A methionine on one helix of our target, the ribonuclease VapC from Hyphomicrobiales, sat in the middle of the binding site, where both helices of an 84-residue minibinder reached it. Every structure and binding change here was predicted by computer, not measured.

The target sequence: MSIVIDASITIAALSPDERTDDTERYLDIIATDDAAVPAIWALEIMHVFRRKIARGVIATDMAAEALAVAQMLNVRVSSVSAAVAFAEVGRLSRSHGLTPYDASYLDCALRLERPLATLDQRMRAAAAAEGITILPD

The starting binder: MTREELRELLAELEEEIDIYNKPLRKLRILMLKKFRAMMRGEPEVDEEDEDKRTFDELFEDFMRINKEQDKYVRRRNEVEVALQ

Backbone model:
């Protein structure tokens, strides 16, 4: 399935300290053969796991394995020029009260005409308003 | 380059990238199986598995192949931005 994935569902899928009954399902979603992300996705993932290690909530070897999984996911980075970012990402950010980082995922989903996989409720509401299909259901 | 030339280059880059997709997909499947086992506290190598490599061994192989693909992926990203 061709989808856009965000940091929230990726972290939920890969974090042993955040494991729930749903973790396997989230991993199934992000382990698709054709995922796309904005460039900031990898930076967000790295930042979160570095903080988890620093705070002692995850063992260093488990964090390394989680980051290896994130690195090997079949993700295509989809970038926009600065001009397009100020115009289209900026519009989505203002229209939905999202950070530009969160709005970049909506932009990616709209531009590629793909569903958005996210657990973030503000992004899910914005995606619905823009007619973007949301995962998980 | 013209937009038409950029689109032709993009198609050529997608063909080069695709050469690596099958071996990378196989490694992803194996690594995910082992990661799921590790998350559940199970042994990462099952005696019933045909492939006995560890997660780390599979990741090393993945990174080697991914590095070869990455040179085309970087060019594709540049072409995609130029087409905007």
């Amino acid at each position: 399935m061709s989808i856009v994935i965000d940091a929230s569902i990726t972290i939920a899928a890969l974090s042993p300290d955040e494991r729930t009954d749903d973790t396997e399902r989230y991993l199934d979603i992000i382990a698709t053969d054709d995922a796309a992300v904005p460039a900031i996705w990898a930076l967000e993932i790295m930042h979160v796991f570095r903080r988890k290690i620093a705070r002692g909530v995850i063992a260093t070897d488990m964090a390394a394995e989680a980051l290896a999984v994130a690195q090997m996911l079949n993700v295509r980075v989809s970038s926009v020029s600065a001009a397009v970012a100020f115009a289209e990402v900026g519009r989505l950010s203002r229209s939905h009260g999202l950070t530009p980082y969160d709005a970049s995922y909506l932009d990616c989903a709209l531009r590629l005409e793909r569903p958005l996989a996210t657990l973030d409720q503000r992004m899910r509401a914005a995606a619905a308003a823009e007619g973007i299909t949301i995962l998980p259901d | 380059m013209t937009r038409e030339e950029l689109r032709e280059l993009l198609a050529e880059l997608e063909e080069e990238i695709d050469i690596y997709n099958k071996p990378l997909r196989k490694l992803r499947i194996l690594m995910l199986k082992k990661f799921r086992a590790m998350m559940r506290g199970e042994p990462e190598v099952d005696e019933e598995d045909e492939d006995k490599r560890t997660f780390d061994e599979l990741f090393e192989d993945f990174m080697r192949i991914n590095k070869e693909q990455d040179k085309y992926v970087r060019r594709r990203n540049e072409v995609e931005v130029a087409l905007q």

That methionine was the target's Met72. Beside it lay a hydrophobic patch, including Leu14, Leu27 and Val69, bordered by the acids Glu24, Asp28 and Glu65. Each candidate was made from, and compared with, the best design so far, which we'll call the parent.

## Candidate 1

We begin on the binder's second helix, with Phe55 to Lys. The phenylalanine had rested against the target's Glu65, Ala68 and Val69. Predicted binding was improved, and this became the parent. The lysine gave up the hydrophobic contacts for a salt bridge with Glu65, suggesting that this edge of the site suited a complementary charge better than a ring.

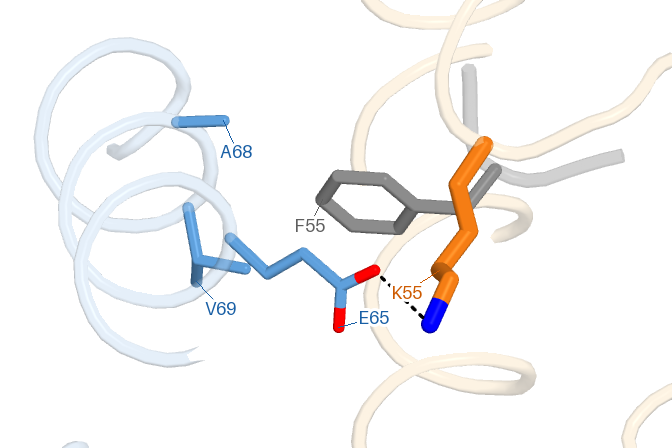
Phe55 to Lys, with the old side chain gray, the new one orange, and target residues Glu65, Ala68 and Val69 blue. The close-ups each come from a single predicted structure, whose polar contacts are dashed; some don't hold up in repeat predictions, and the text doesn't count them.

## Candidate 2

Next came Lys55 to Phe, Asp70 to Asn and Asn77 to Gln. The lysine had paired with target Glu65, Asp70 had no lasting contact, and Asn77 grazed target Val77. The combination was expected to reduce affinity. The ring regained its old contacts while the other two positions gained nothing, making the lost salt bridge the likeliest cause.

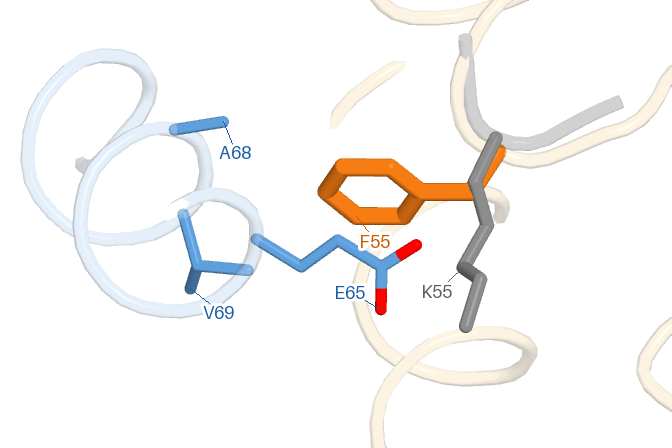
Lys55 to Phe beside target Glu65, Ala68 and Val69.

## Candidate 3

On the first helix, Met39 to Gln replaced a residue that lay against the target's Pro16 and Arg19. Predicted binding was reduced. The backbone hydrogen bond to Arg19 survived, but the packing did not, probably because a polar amide suited that loop less well than methionine's greasy chain.

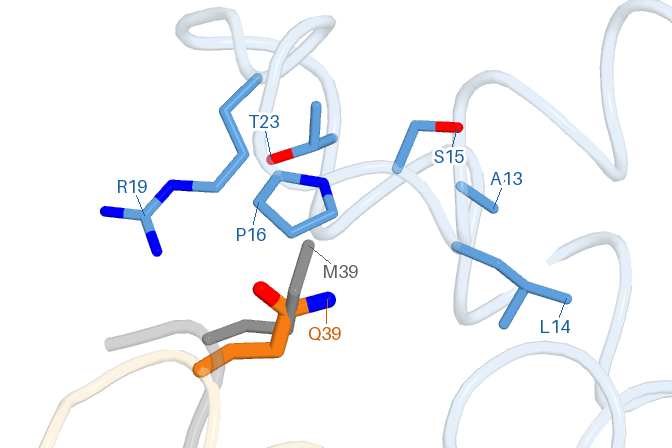
Met39 to Gln near target Pro16 and Arg19.

## Candidate 4

Three mutations arrived together: Phe62 to Met, Phe62's neighbor Met63 to Val, and Gln84 to Leu. On the target, Phe62 had touched Met72, Met63 had brushed Gln71, and Gln84 had contacted Val80 and hydrogen-bonded to the backbone of Ser79 and Ser81. Predicted binding was greatly reduced.

The new methionine reached Gln71 and Met72, but the valine and leucine found no stable partners, and binder Arg28 lost its hydrogen bond to Met72. A leucine side chain cannot make glutamine's hydrogen bonds, which may explain part of the loss.

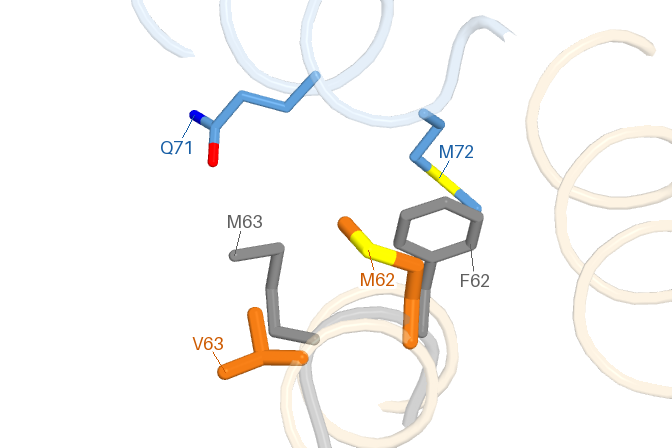
Phe62 to Met and Met63 to Val, with target Gln71 and Met72.

## Candidate 5

Glu80 to Asp shortened a binder acid that formed a salt bridge with the target's Arg76. Predicted binding was essentially unchanged, and the parent stayed. Aspartate made the same bridge, so either length apparently served.

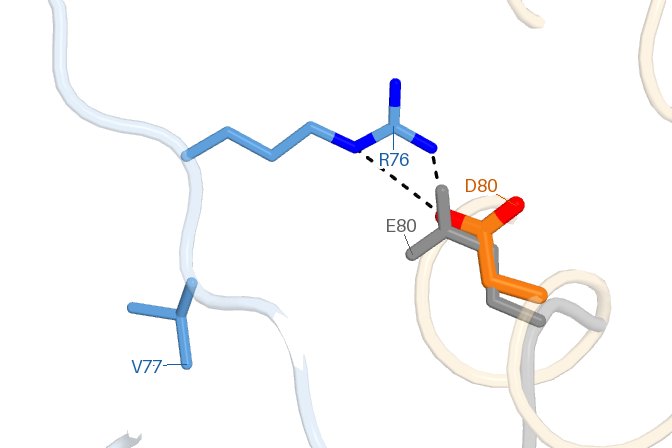
Glu80 to Asp near target Arg76 and Val77.

## Candidate 6

What about Asn77 to Ser? The asparagine had made only glancing contact with target Val77. The mutation was expected to leave affinity about the same, and was not kept. Serine's contact was just as faint, so there was probably little to gain or lose.

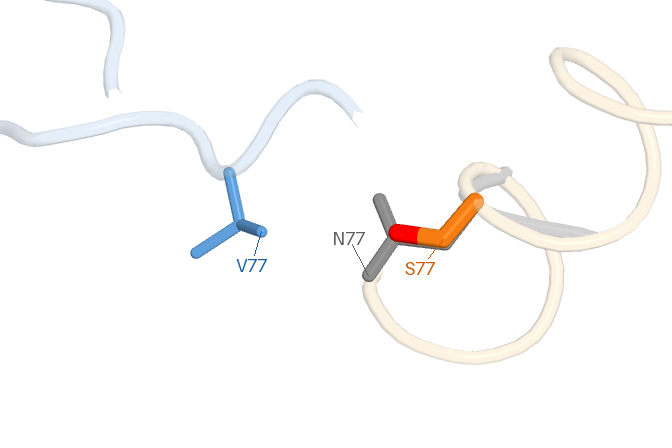
Asn77 to Ser beside target Val77.

## Candidate 7

This candidate combined Lys26 to Pro, Phe35 to Tyr and Met38 to Ile. Lys26 had no regular partner, Phe35 sat among the target's Leu14, Leu27, Ala66 and Val69, and Met38 touched target Met62. Predicted binding was about unchanged, so the parent remained.

The tyrosine hydrogen-bonded to the backbone of Leu14 and traded Leu27 for Glu65, while the isoleucine only skimmed Glu65. Proline made no lasting contact and tends to disturb helices, so gains and losses may have cancelled.

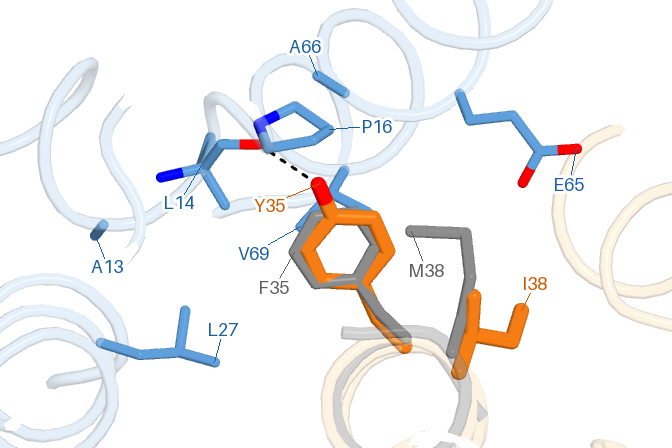
Phe35 to Tyr and Met38 to Ile, near target Leu14, Leu27, Glu65, Ala66 and Val69.

## Candidate 8

Leu32 to Met altered a binder residue resting on target Leu27. Expected affinity hardly moved, and the leucine stayed. Methionine reached target Val69 instead, while binder Phe35 lost touch with Ala66. It looked like a roughly even exchange of hydrophobic contacts.

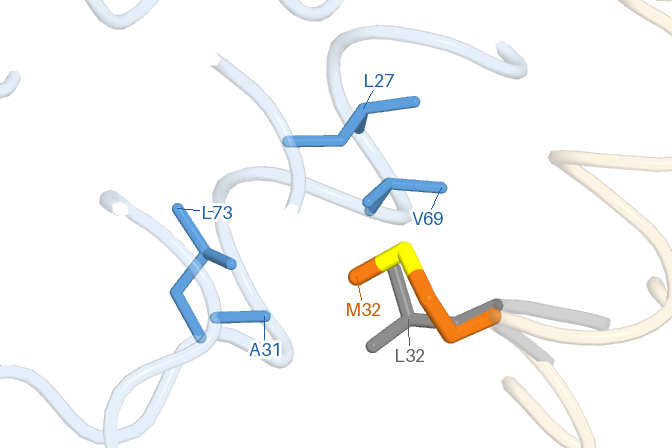
Leu32 to Met among target Leu27, Ala31, Val69 and Leu73.

## Candidate 9

Now we had Leu30 to Lys, Phe35 to Tyr and Asn77 to Glu. Leu30 had not engaged the target, Phe35 occupied the hydrophobic patch, and Asn77 grazed target Val77. The set was expected to enhance affinity, and all three mutations passed into the new parent.

Tyr35 again hydrogen-bonded to the backbone of target Leu14, with its ring against Leu14, Glu65, Ala66 and Val69. It is tempting to credit that bond, but candidate 7 had it too, with no net gain. Either its companions there masked a benefit, or Lys30 and Glu77 helped here, although neither gained a contact.

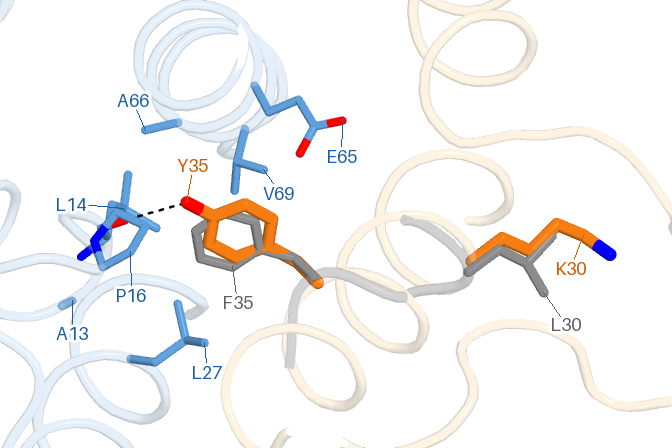
Phe35 to Tyr and Leu30 to Lys, with target Leu14, Glu65, Ala66 and Val69.

## Candidate 10

The binder next took Leu27 to Met, Arg36 to Leu and Leu58 to Phe. Both leucines had lightly touched target Met72, while Arg36 had formed salt bridges with Glu24 and Asp28 and lain across the target's own Leu27. Predicted binding was sharply reduced.

Phe58 settled against Met72 and Met27 still only brushed it, while Leu36 merely leaned on Glu24. Losing the salt bridges plausibly outweighed any added packing, though binder Met39 also lost contacts.

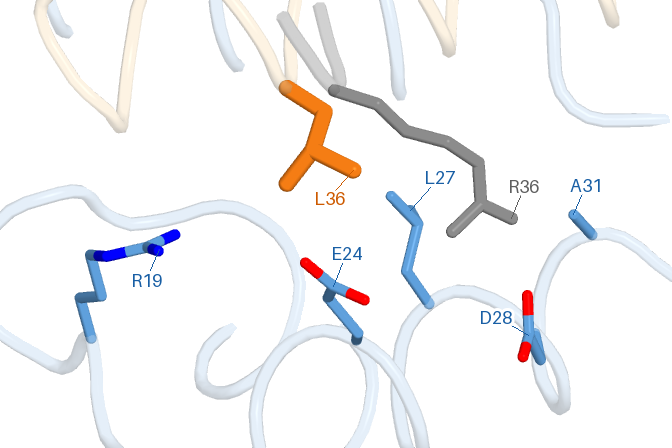
Arg36 to Leu near target Glu24, Leu27 and Asp28.

## Candidate 11

Met31 to Ile came alone, at a residue nestled against the target's Val69 and Met72. It was expected to reduce affinity greatly. Isoleucine lost Val69 and scarcely reached Met72. Hydrophobicity alone seemed insufficient: a shorter, branched side chain probably could not extend where flexible methionine did.

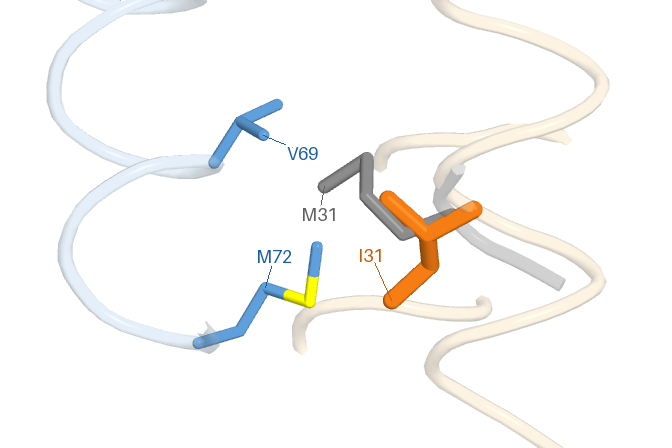
Met31 to Ile beside target Val69 and Met72.

## Candidate 12

Back on the second helix came Phe59 to Val, Phe62 to Leu and Glu77 to Asp. Both rings had met target Met72, with Phe59 also covering Ala68 and Gln71, and Glu77 had skimmed Val77. Predicted binding was reduced by a wide margin.

Val59 and Leu62 held only Met72, Asp77 had no stable contact, and binder Lys55 lost its salt bridge. The smaller side chains probably left the interface underfilled, though no one mutation could be blamed.

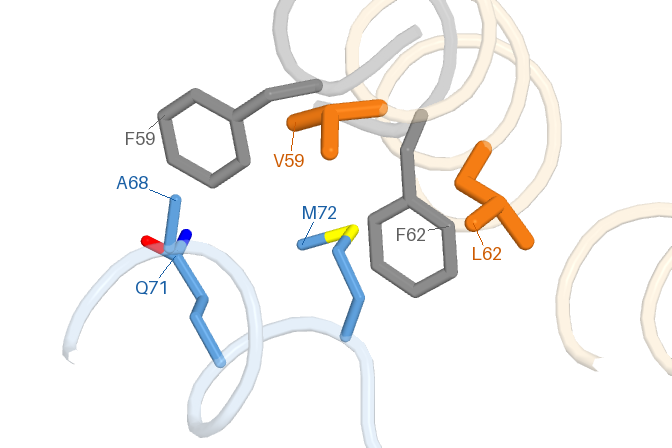
Phe59 to Val and Phe62 to Leu, with target Ala68, Gln71 and Met72.

## Candidate 13

Here the mutations were Arg25 to His, Met31 to Tyr and Arg36 to Phe. On the target, Arg25 had just reached Asp33, Met31 had touched Val69 and Met72, and Arg36 had paired with Glu24 and Asp28. Expected affinity fell steeply.

His25 made no lasting contact, and Phe36 kept only target Leu27. Tyr31 retained methionine's partners, but nearby Tyr35 lost its packing against Leu14 and Ala66. Missing salt bridges were again a likely cost, perhaps compounded by crowding between the rings.

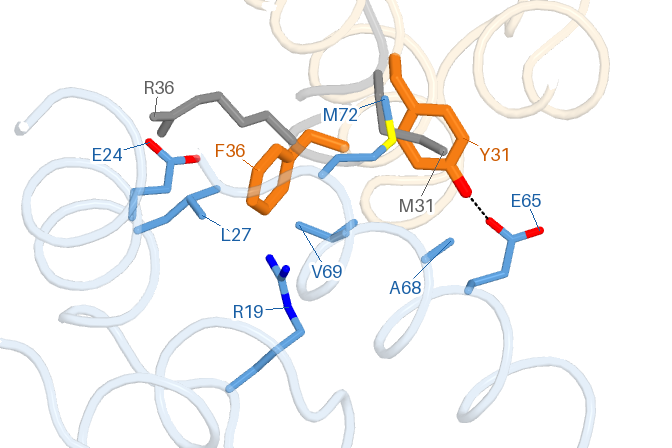
Met31 to Tyr and Arg36 to Phe, with target Glu24, Leu27, Val69 and Met72.

## Candidate 14

Lys55 to Phe returned by itself, replacing the partner of target Glu65. Predicted binding was greatly reduced. The ring again covered Glu65, Ala68 and Val69, while binder Met31, Tyr35 and Met39 each lost some packing. Together with candidate 1, this showed a predicted preference for lysine in two backgrounds, most likely owing to its charge.

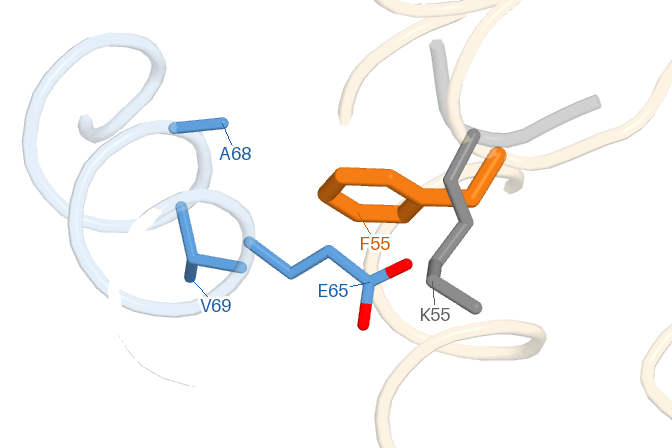
Lys55 to Phe with target Glu65, Ala68 and Val69.

## Candidate 15

Then came Arg36 to Lys, at the residue that bridged the target's Glu24 and Asp28 and touched Leu27. Predicted binding was practically unchanged, and the parent kept its arginine. Lysine preserved the Asp28 bridge and still lay against Glu24 and Leu27, while binder Arg28 gained a bridge to target Asp33. Set beside the candidates with leucine or phenylalanine here, this suggested that positive charge mattered more than exact shape.

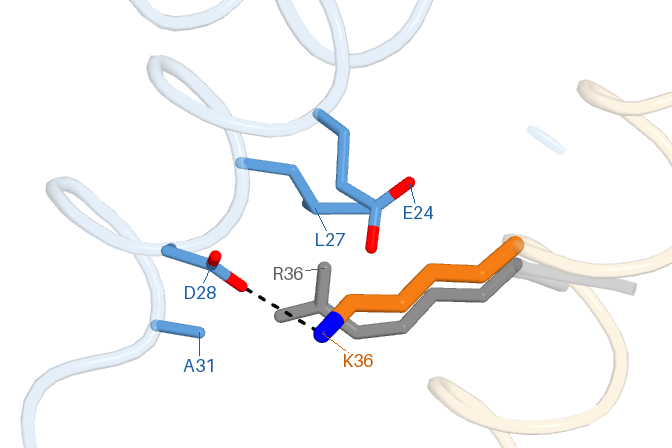
Arg36 to Lys among target Glu24, Leu27, Asp28 and Ala31.

## Candidate 16

This one carried Tyr35 to Val, Val81 to His and Gln84 to Tyr. Tyr35 had covered the patch around target Leu14, Val81 had touched Ser79, and Gln84 had hydrogen-bonded to Ser79 and Ser81. The trio was expected to reduce affinity.

Val35 only grazed target Leu27 and Val69, and neither His81 nor Tyr84 held on to the target. Hydrogen bonds and packing vanished in two separate regions, and either could have contributed.

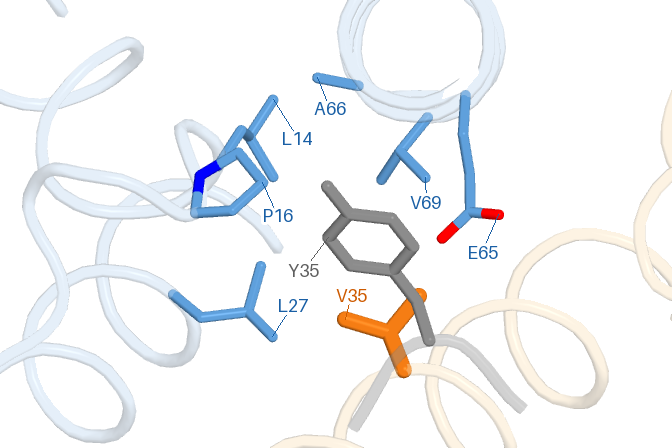
Tyr35 to Val near target Leu14, Leu27, Ala66 and Val69.

## Candidate 17

The binder's Arg76 had lain against the target's Arg76, placing two positive charges close together, and the mutation was Arg76 to Tyr. Predicted binding was about unchanged, so it was not adopted. Tyrosine made only slight contact, and binder Glu14 and Glu80 both lost their salt bridges to the target arginine. Those losses may have offset the relief from repulsion.

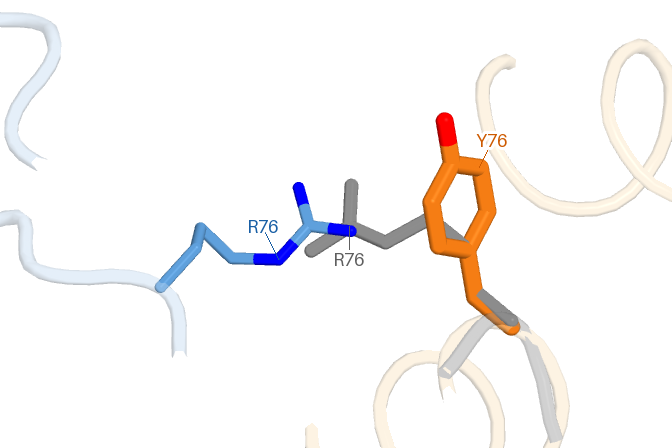
Binder Arg76 to Tyr beside the target's Arg76.

## What the predictions favored

The best design overall was candidate 9, carrying Leu30 to Lys, Phe35 to Tyr, Phe55 to Lys and Asn77 to Glu. Its predicted binding was greatly improved over the start, and its interface was modelled with confidence.

Its sequence: MTREELRELLAELEEEIDIYNKPLRKLRIKMLKKYRAMMRGEPEVDEEDEDKRTKDELFEDFMRINKEQDKYVRRREEVEVALQ

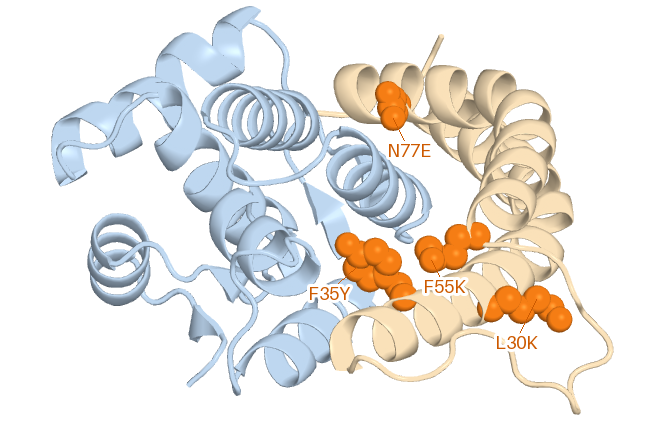
The final complex, with the target pale blue, the binder pale orange, and side chains that differ from the start as orange spheres.

So what did this target want? At the center, the predictions favored hydrophobic side chains with reach: a flexible methionine at binder position 31, against target Val69 and Met72, and another at 39, against Pro16. They also seemed to favor rings at 35, 59 and 62, although those were only tested in combinations.

Around that core, they favored positive charge facing the target's acids, with lysine at 55 for Glu65 and arginine or lysine at 36 for Glu24 and Asp28. The binder's Arg28, Tyr35 and Gln84 supplied hydrogen bonds to the target backbone, while positions 32, 76, 77 and 80 each tolerated a substitution.

The changes to avoid, by these predictions, were shrinking the core side chains, making position 39 polar, probably giving up the amide at 84, and putting hydrophobic residues where a positive charge could meet the target's acidic rim.